A histidine lay in a loop of the target, between an arginine-bearing helix and a stretch of leucine and methionine side chains. This surface belonged to a protein-N(Pi)-phosphohistidine--sugar phosphotransferase from Lactobacillaceae, and a 66-residue minibinder faced it with its second and third helices. All structures and outcomes described here were computed, and none came from an assay.

Target: MDMDIFATEGQTDVKTYQDAILLAGKILLEHDAVDEAFSRACIDRETNFPTGLFLNEQLGIAIPHASSKLVKRSTISFVRLREPVSFGRMEDANQKVRCNYLFNLALADGNQHLTMLRQLMRLFPKQEFIDSISKLPIKELPEYLINQF

Starting binder: SENERLEAAFSAGKASQEELEIAMDLYLKAAQTVESKEEASPESLETYANAEHNLYRAFFLFLMTQ

Backbone model:
Amino acid sequence: MDMDIFATEGQTDVKTYQDAILLAGKILLEHDAVDEAFSRACIDRETNFPTGLFLNEQLGIAIPHASSKLVKRSTISFVRLREPVSFGRMEDANQKVRCNYLFNLALADGNQHLTMLRQLMRLFPKQEFIDSISKLPIKELPEYLINQF
Amino acid sequence: SENERLEAAFSAGKASQEELEIAMDLYLKAAQTVESKEEASPESLETYANAEHNLYRAFFLFLMTQ
């Protein structure tokens, strides 16, 4: 899969899902991967259709995204959060999950979106994948993630 | 209908591979409709948003049953 991936550490001042999405989206905008409206669109969608995945008591992952019309080139902005941030649950918006990781998906069309979801479905159950994204230095994560996809 | 099948499965707290494939197909069709137009209708945008929501519900429920 031909795409760029960026990785950022979210410090303890990242407290809300809006903060986390804005941090991830700033990287995308700085690299000209998205329209300037992209992060707001992700936040608006997250409010109505949350993307938090509860994987276990110690692990939550969010995958915020927006319309492919706001994407200039397919890119993922990965954020590792030092303090987990609360997102609504993907399967039930009335519930919350504390997310440790964020995959902000900027995908240029629906086919690429499905391809990425299939990859995440394959990887998220693997403990070695979760251990790696937790332990690797942040600057090594873009290449690691590209090799896993 | 396919949407009724998905809702029945989601209400039961599960999604089979068949329901995930249905959700994926509905999502692609809705996404292609919106992507093919400079200005998508409100109906097309609502269909797309609902299809994407159901895709992610199916994705989560299928993942949890692995």

Each variant was made from, and compared with, the best binder so far, called the incumbent.

The first variant combined E to L at position 35 with K to E at position 37. E35 had touched target D109 and hydrogen-bonded to target S68 and the G110 backbone, while K37's backbone bonded to target K69. Following these edits, the complex was predicted to be far less stable. Neither new residue held a contact. Leucine cannot replace a carboxylate's hydrogen bonds, although either edit could have contributed.

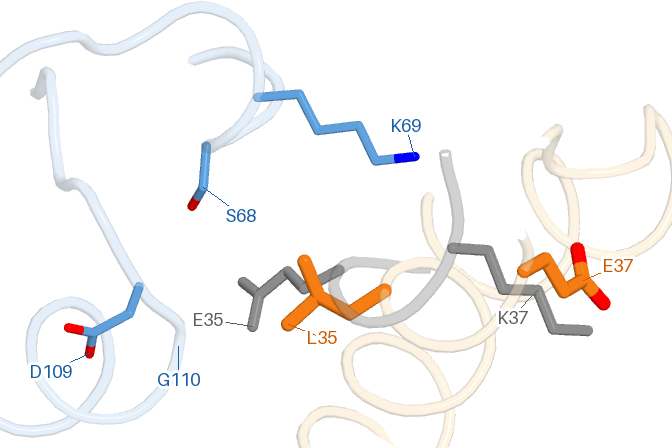
E to L at position 35 and K to E at position 37, with old side chains gray, new ones orange, and target S68, K69, D109 and G110 blue. Here and below, any dashes link polar atoms that lie close in one sampled model; some don't hold up in repeat predictions, and the text doesn't count them.

E to K at position 35 altered the same hydrogen-bonding glutamate, alongside H to L at position 53, where histidine had rested on target F49. One would expect this variant to bind far more weakly than the incumbent. The leucine still met F49, but the lysine only grazed target A108 and D109, suggesting that the missing hydrogen bonds mattered.

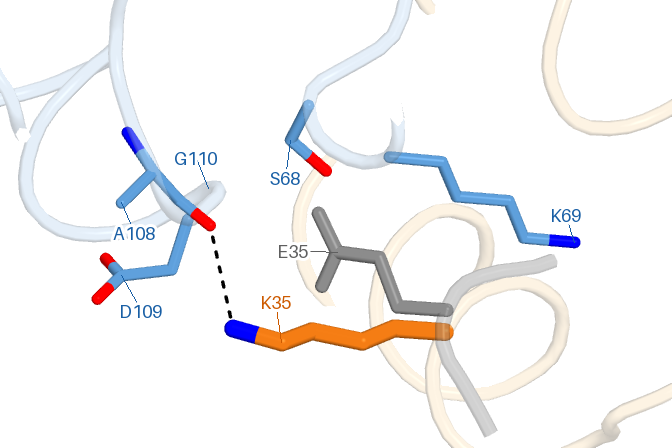
E to K at position 35, near target S68, A108, D109 and G110.

V to E at position 34 changed a residue whose backbone bonded to target K69. The predicted affinity roughly equaled the incumbent's. The bond persisted, presumably because it did not depend on the valine side chain.

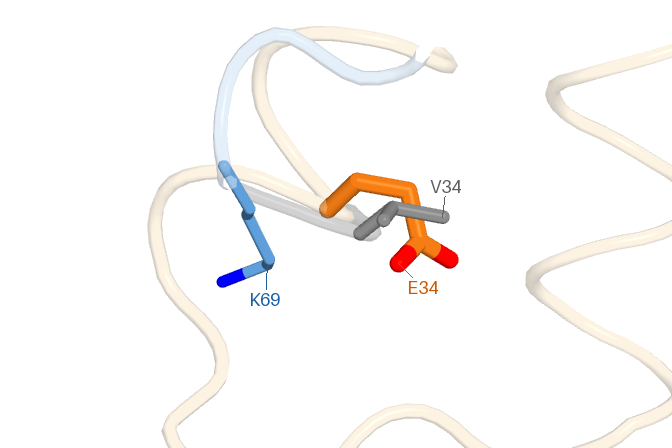
V to E at position 34, beside target K69.

L to G at position 28 removed a side chain lying against target G110, N111 and L114. The edit was computed to be unfavorable for binding. Glycine kept none of these contacts, and its flexibility may also have loosened the second helix.

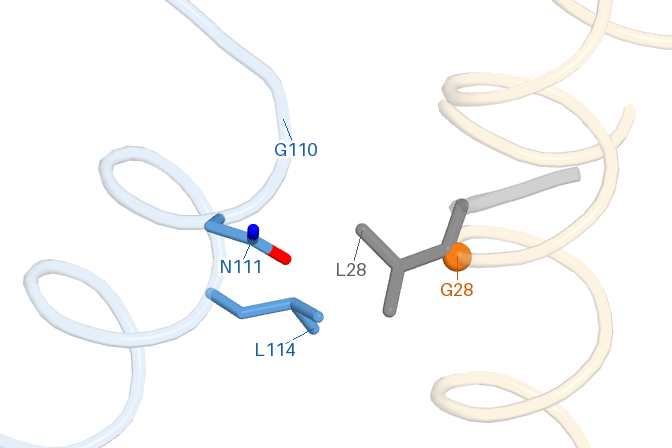
L to G at position 28, facing target G110, N111 and L114.

E to T at position 35 changed only the glutamate that reached target S68, D109 and G110. Against the target, this form was predicted to perform worse than the incumbent. Threonine made no lasting contact. Although it can form hydrogen bonds, it was probably too short to reach the glutamate's partners.

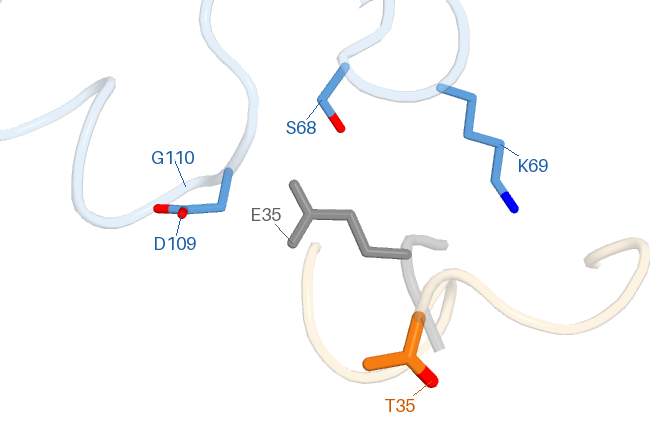
E to T at position 35, near target S68, K69, D109 and G110.

E to M at position 38 came with F to Y at position 62. E38 had brushed target K69, and F62 had leaned on target M121. The modelled complex was about as stable as before. The new methionine likewise skimmed K69, while tyrosine lost hold of M121, so that particular contact appeared dispensable.

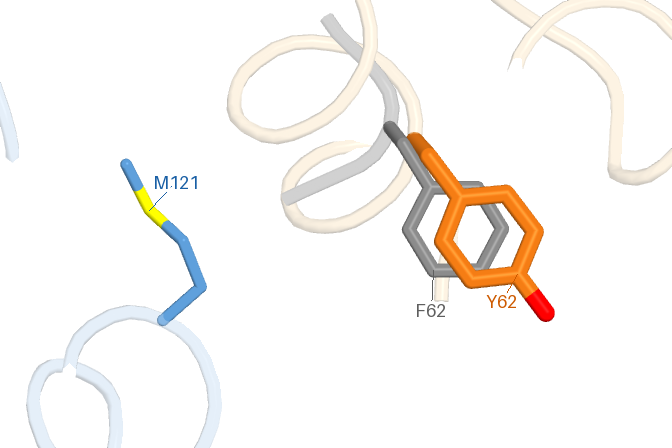
F to Y at position 62, beside target M121.

L to A at position 20 and V to A at position 34 shortened residues that had met target M121 and K69, respectively. One would expect weaker binding than the incumbent's. Binder A20 had no steady partner, A34 scarcely reached K69, and binder Y56 lost its hydrogen bond to target H65. Reduced packing was a plausible cause, but the two edits could not be separated.

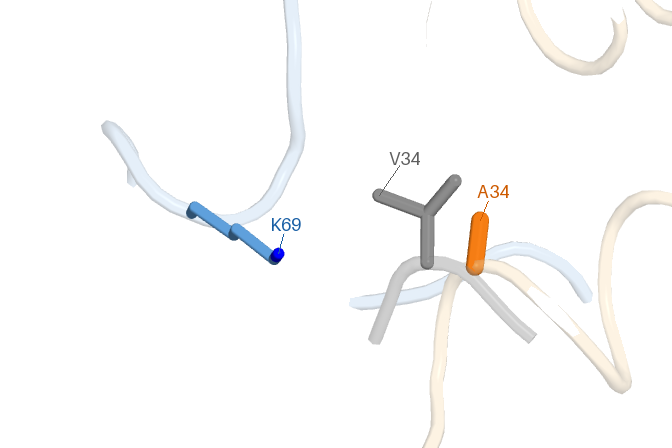
V to A at position 34, beside target K69.

L to I at position 28 reshaped the side chain covering target G110, N111 and L114. The computed affinity was close to the incumbent's. Isoleucine retained G110 and N111, which suggested that it supplied enough of the bulk that glycine had lacked.

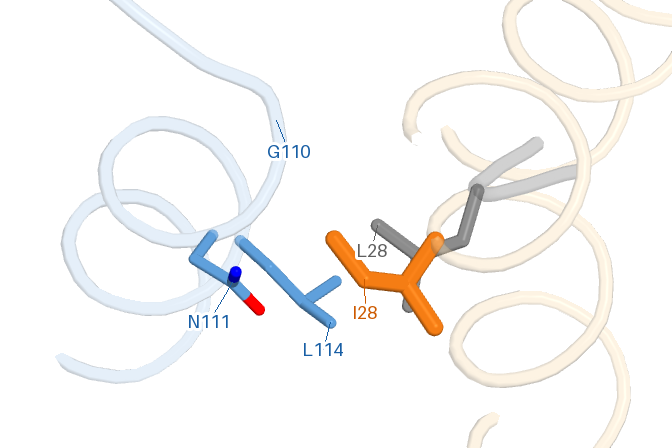
L to I at position 28, facing target G110, N111 and L114.

S to E at position 44, where serine had no steady target contact, accompanied H to V at position 53, opposite target F49. The pair was predicted to favor binding, and this variant replaced the starting binder as the incumbent. Valine kept the F49 contact, E44 found no partner, and binder L63 gained target F124. These contacts did not reveal which edit helped.

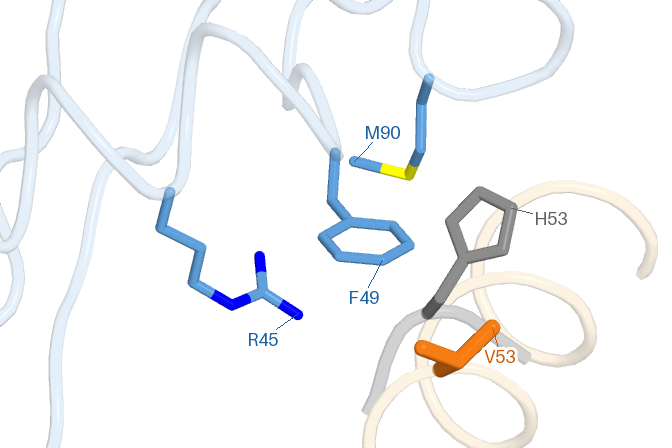
H to V at position 53, among target R45, F49 and M90.

L to W at position 61 enlarged a third-helix residue that had made no lasting contact with the target. This form performed better than the incumbent in the predictions, and the edit was carried forward. Tryptophan lay against target E91, its broad ring probably covering surface that leucine could not reach.

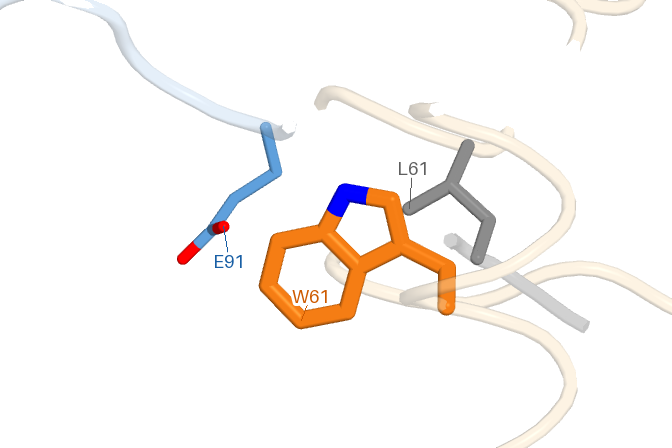
L to W at position 61, beside target E91.

V to H at position 53 restored the original residue where valine touched target F49. Following the edit, the modelled complex was about equally stable, so valine stayed. Histidine also met F49. Their equivalence hinted that the earlier gain owed more to binder E44, though no direct contact explained it.

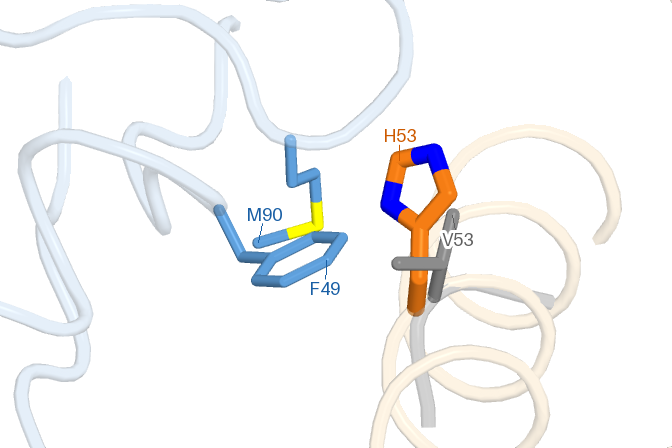
V to H at position 53, near target F49 and M90.

L to I at position 20 moved the branch point of a side chain resting on target M121. One would expect this variant to bind about as tightly as the incumbent. Isoleucine preserved the contact, apparently offering the methionine a similar nonpolar surface.

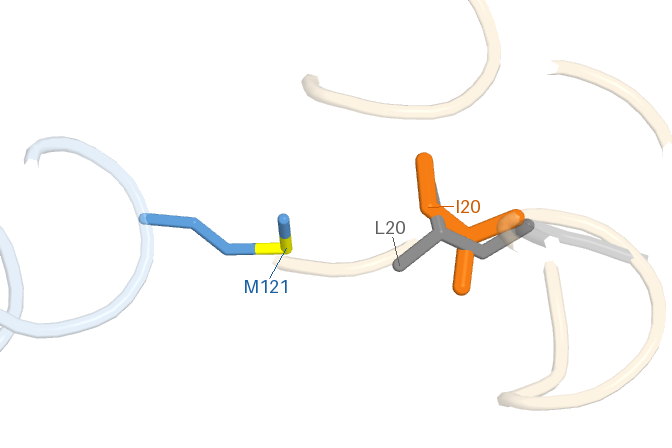
L to I at position 20, against target M121.

A to R at position 12, a first-helix site without a target partner, was paired with W to Y at position 61, where tryptophan met target E91. The expected affinity approximately matched the incumbent's. Arginine stayed out of the interface and tyrosine kept the E91 contact, suggesting that either aromatic ring could serve.

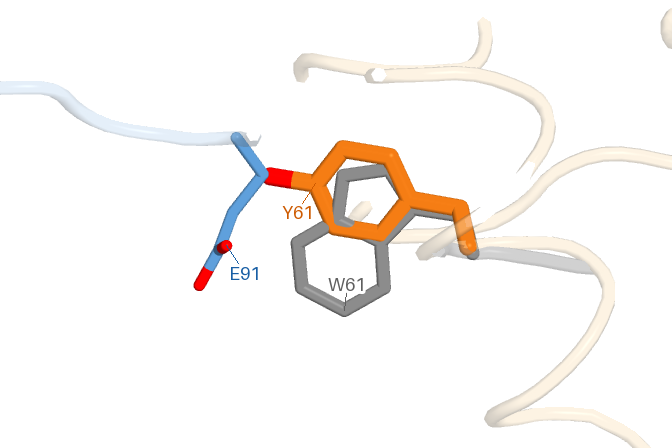
W to Y at position 61, beside target E91.

M to K at position 64 replaced a residue that only skimmed target F54 and L55. The edit had no appreciable effect on predicted binding. Lysine hydrogen-bonded to both residues' backbones and lay against F54, but the cost of drawing its charged tip out of water may have cancelled the benefit.

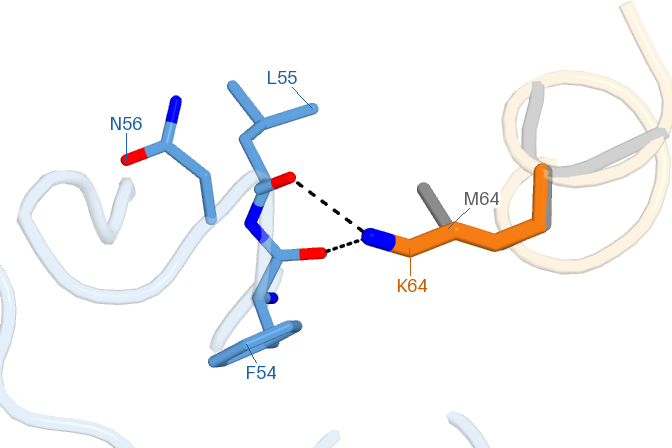
M to K at position 64, near target F54, L55 and N56.

E to K at position 52 reversed the charge of a glutamate that formed a salt bridge with target R45 and a hydrogen bond with the loop histidine, target H65. This form was predicted to perform far worse than the incumbent. The binder adopted a different pose, leaving lysine in glancing contact with target M121, R122 and P125. Repulsion from R45, added to the lost bonds, probably displaced it.

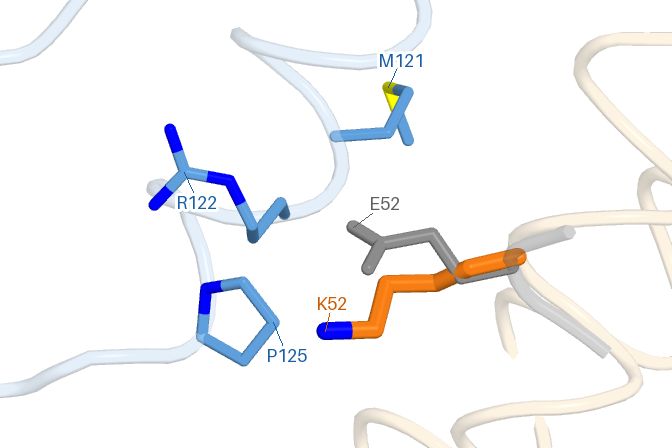
E to K at position 52, with the old binder laid onto the new pose near target M121, R122 and P125.

E to D at position 52 shortened the same partner of target R45 and H65 by one carbon. Following this edit, the complex was predicted to be more stable, and the variant became the incumbent. Aspartate kept both interactions, while binder V34 and E38 gained contacts with target K69, and binder Y48 with target S67. The shorter acid may have let the neighboring surfaces settle closer together.

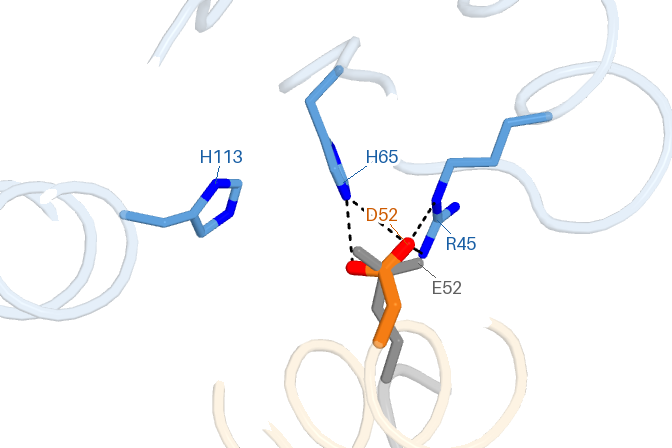
E to D at position 52, among target R45, H65 and H113.

Q to S at position 32 trimmed a residue that lightly brushed target N111. One would expect binding about as tight as the incumbent's. Serine held no contact, implying that the glutamine had contributed little.

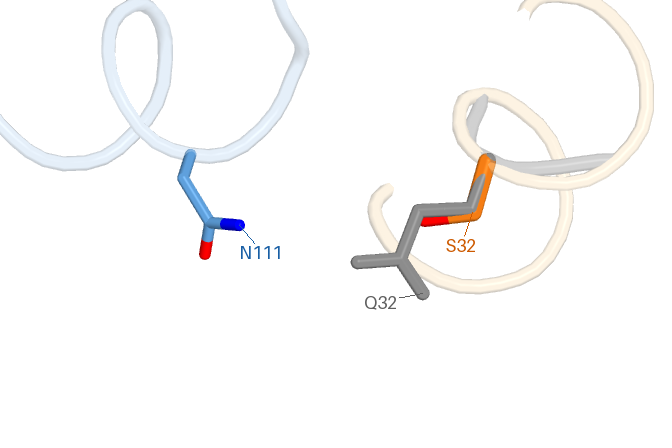
Q to S at position 32, near target N111.

F to L at position 59 replaced a ring nestled among target L53, I63, M90, L117, M121 and F124. The predicted affinity was level with the incumbent's, and phenylalanine stayed. Leucine reached only target L53, L117 and M121, perhaps enough to keep this nonpolar patch covered.

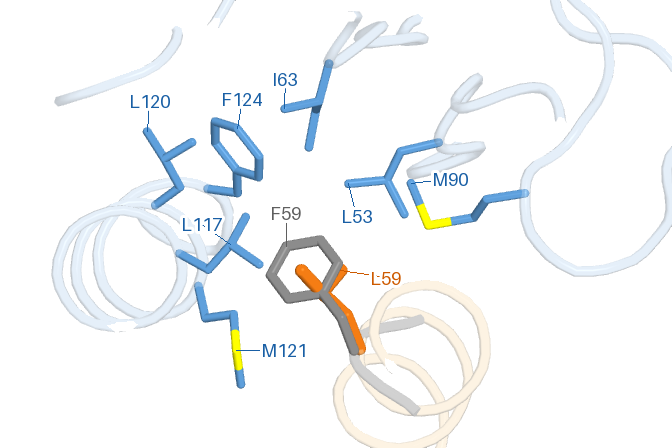
F to L at position 59, among target L53, I63, M90, L117, M121 and F124.

The best design overall carried S to E at position 44, E to D at position 52, H to V at position 53 and L to W at position 61. It ranked far above the starting binder in predicted binding, and its interface was modelled with confidence.

Final binder: SENERLEAAFSAGKASQEELEIAMDLYLKAAQTVESKEEASPEELETYANADVNLYRAFFWFLMTQ

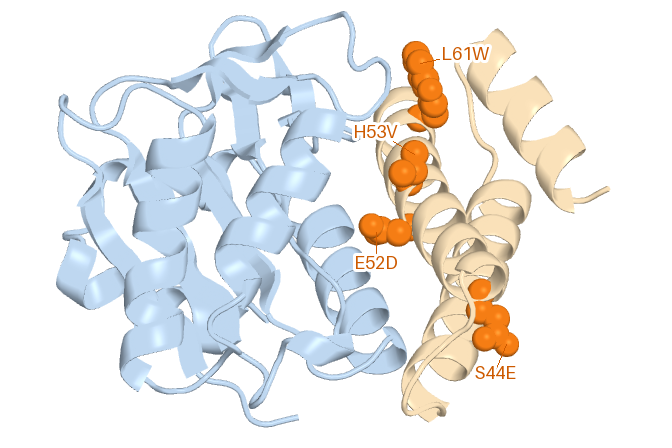
The final complex, with the target pale blue, the binder pale orange, and side chains that differ from the start as orange spheres.

Against this target, the predictions favored two precisely placed acids on the binder: aspartate at position 52, facing target R45 and H65, and glutamate at position 35, reaching target S68 and the G110 backbone. They also favored leucine or isoleucine at positions 20 and 28, and tryptophan or tyrosine at position 61 against target E91. Position 53 accepted valine or histidine, and position 59 phenylalanine or leucine. Binder M24, Y27, L55, Y56 and F60 supplied much of the remaining packing, although no variant tested them.

The predictions disfavored lysine at position 52, threonine at position 35 and glycine at position 28. Paired edits that removed the glutamate at position 35, or put alanine at both 20 and 34, also fared poorly. Extra hydrogen bonds from position 64 brought no predicted gain, so the preferred design was one that kept both acids engaged, with nonpolar side chains large enough to reach the surrounding surface.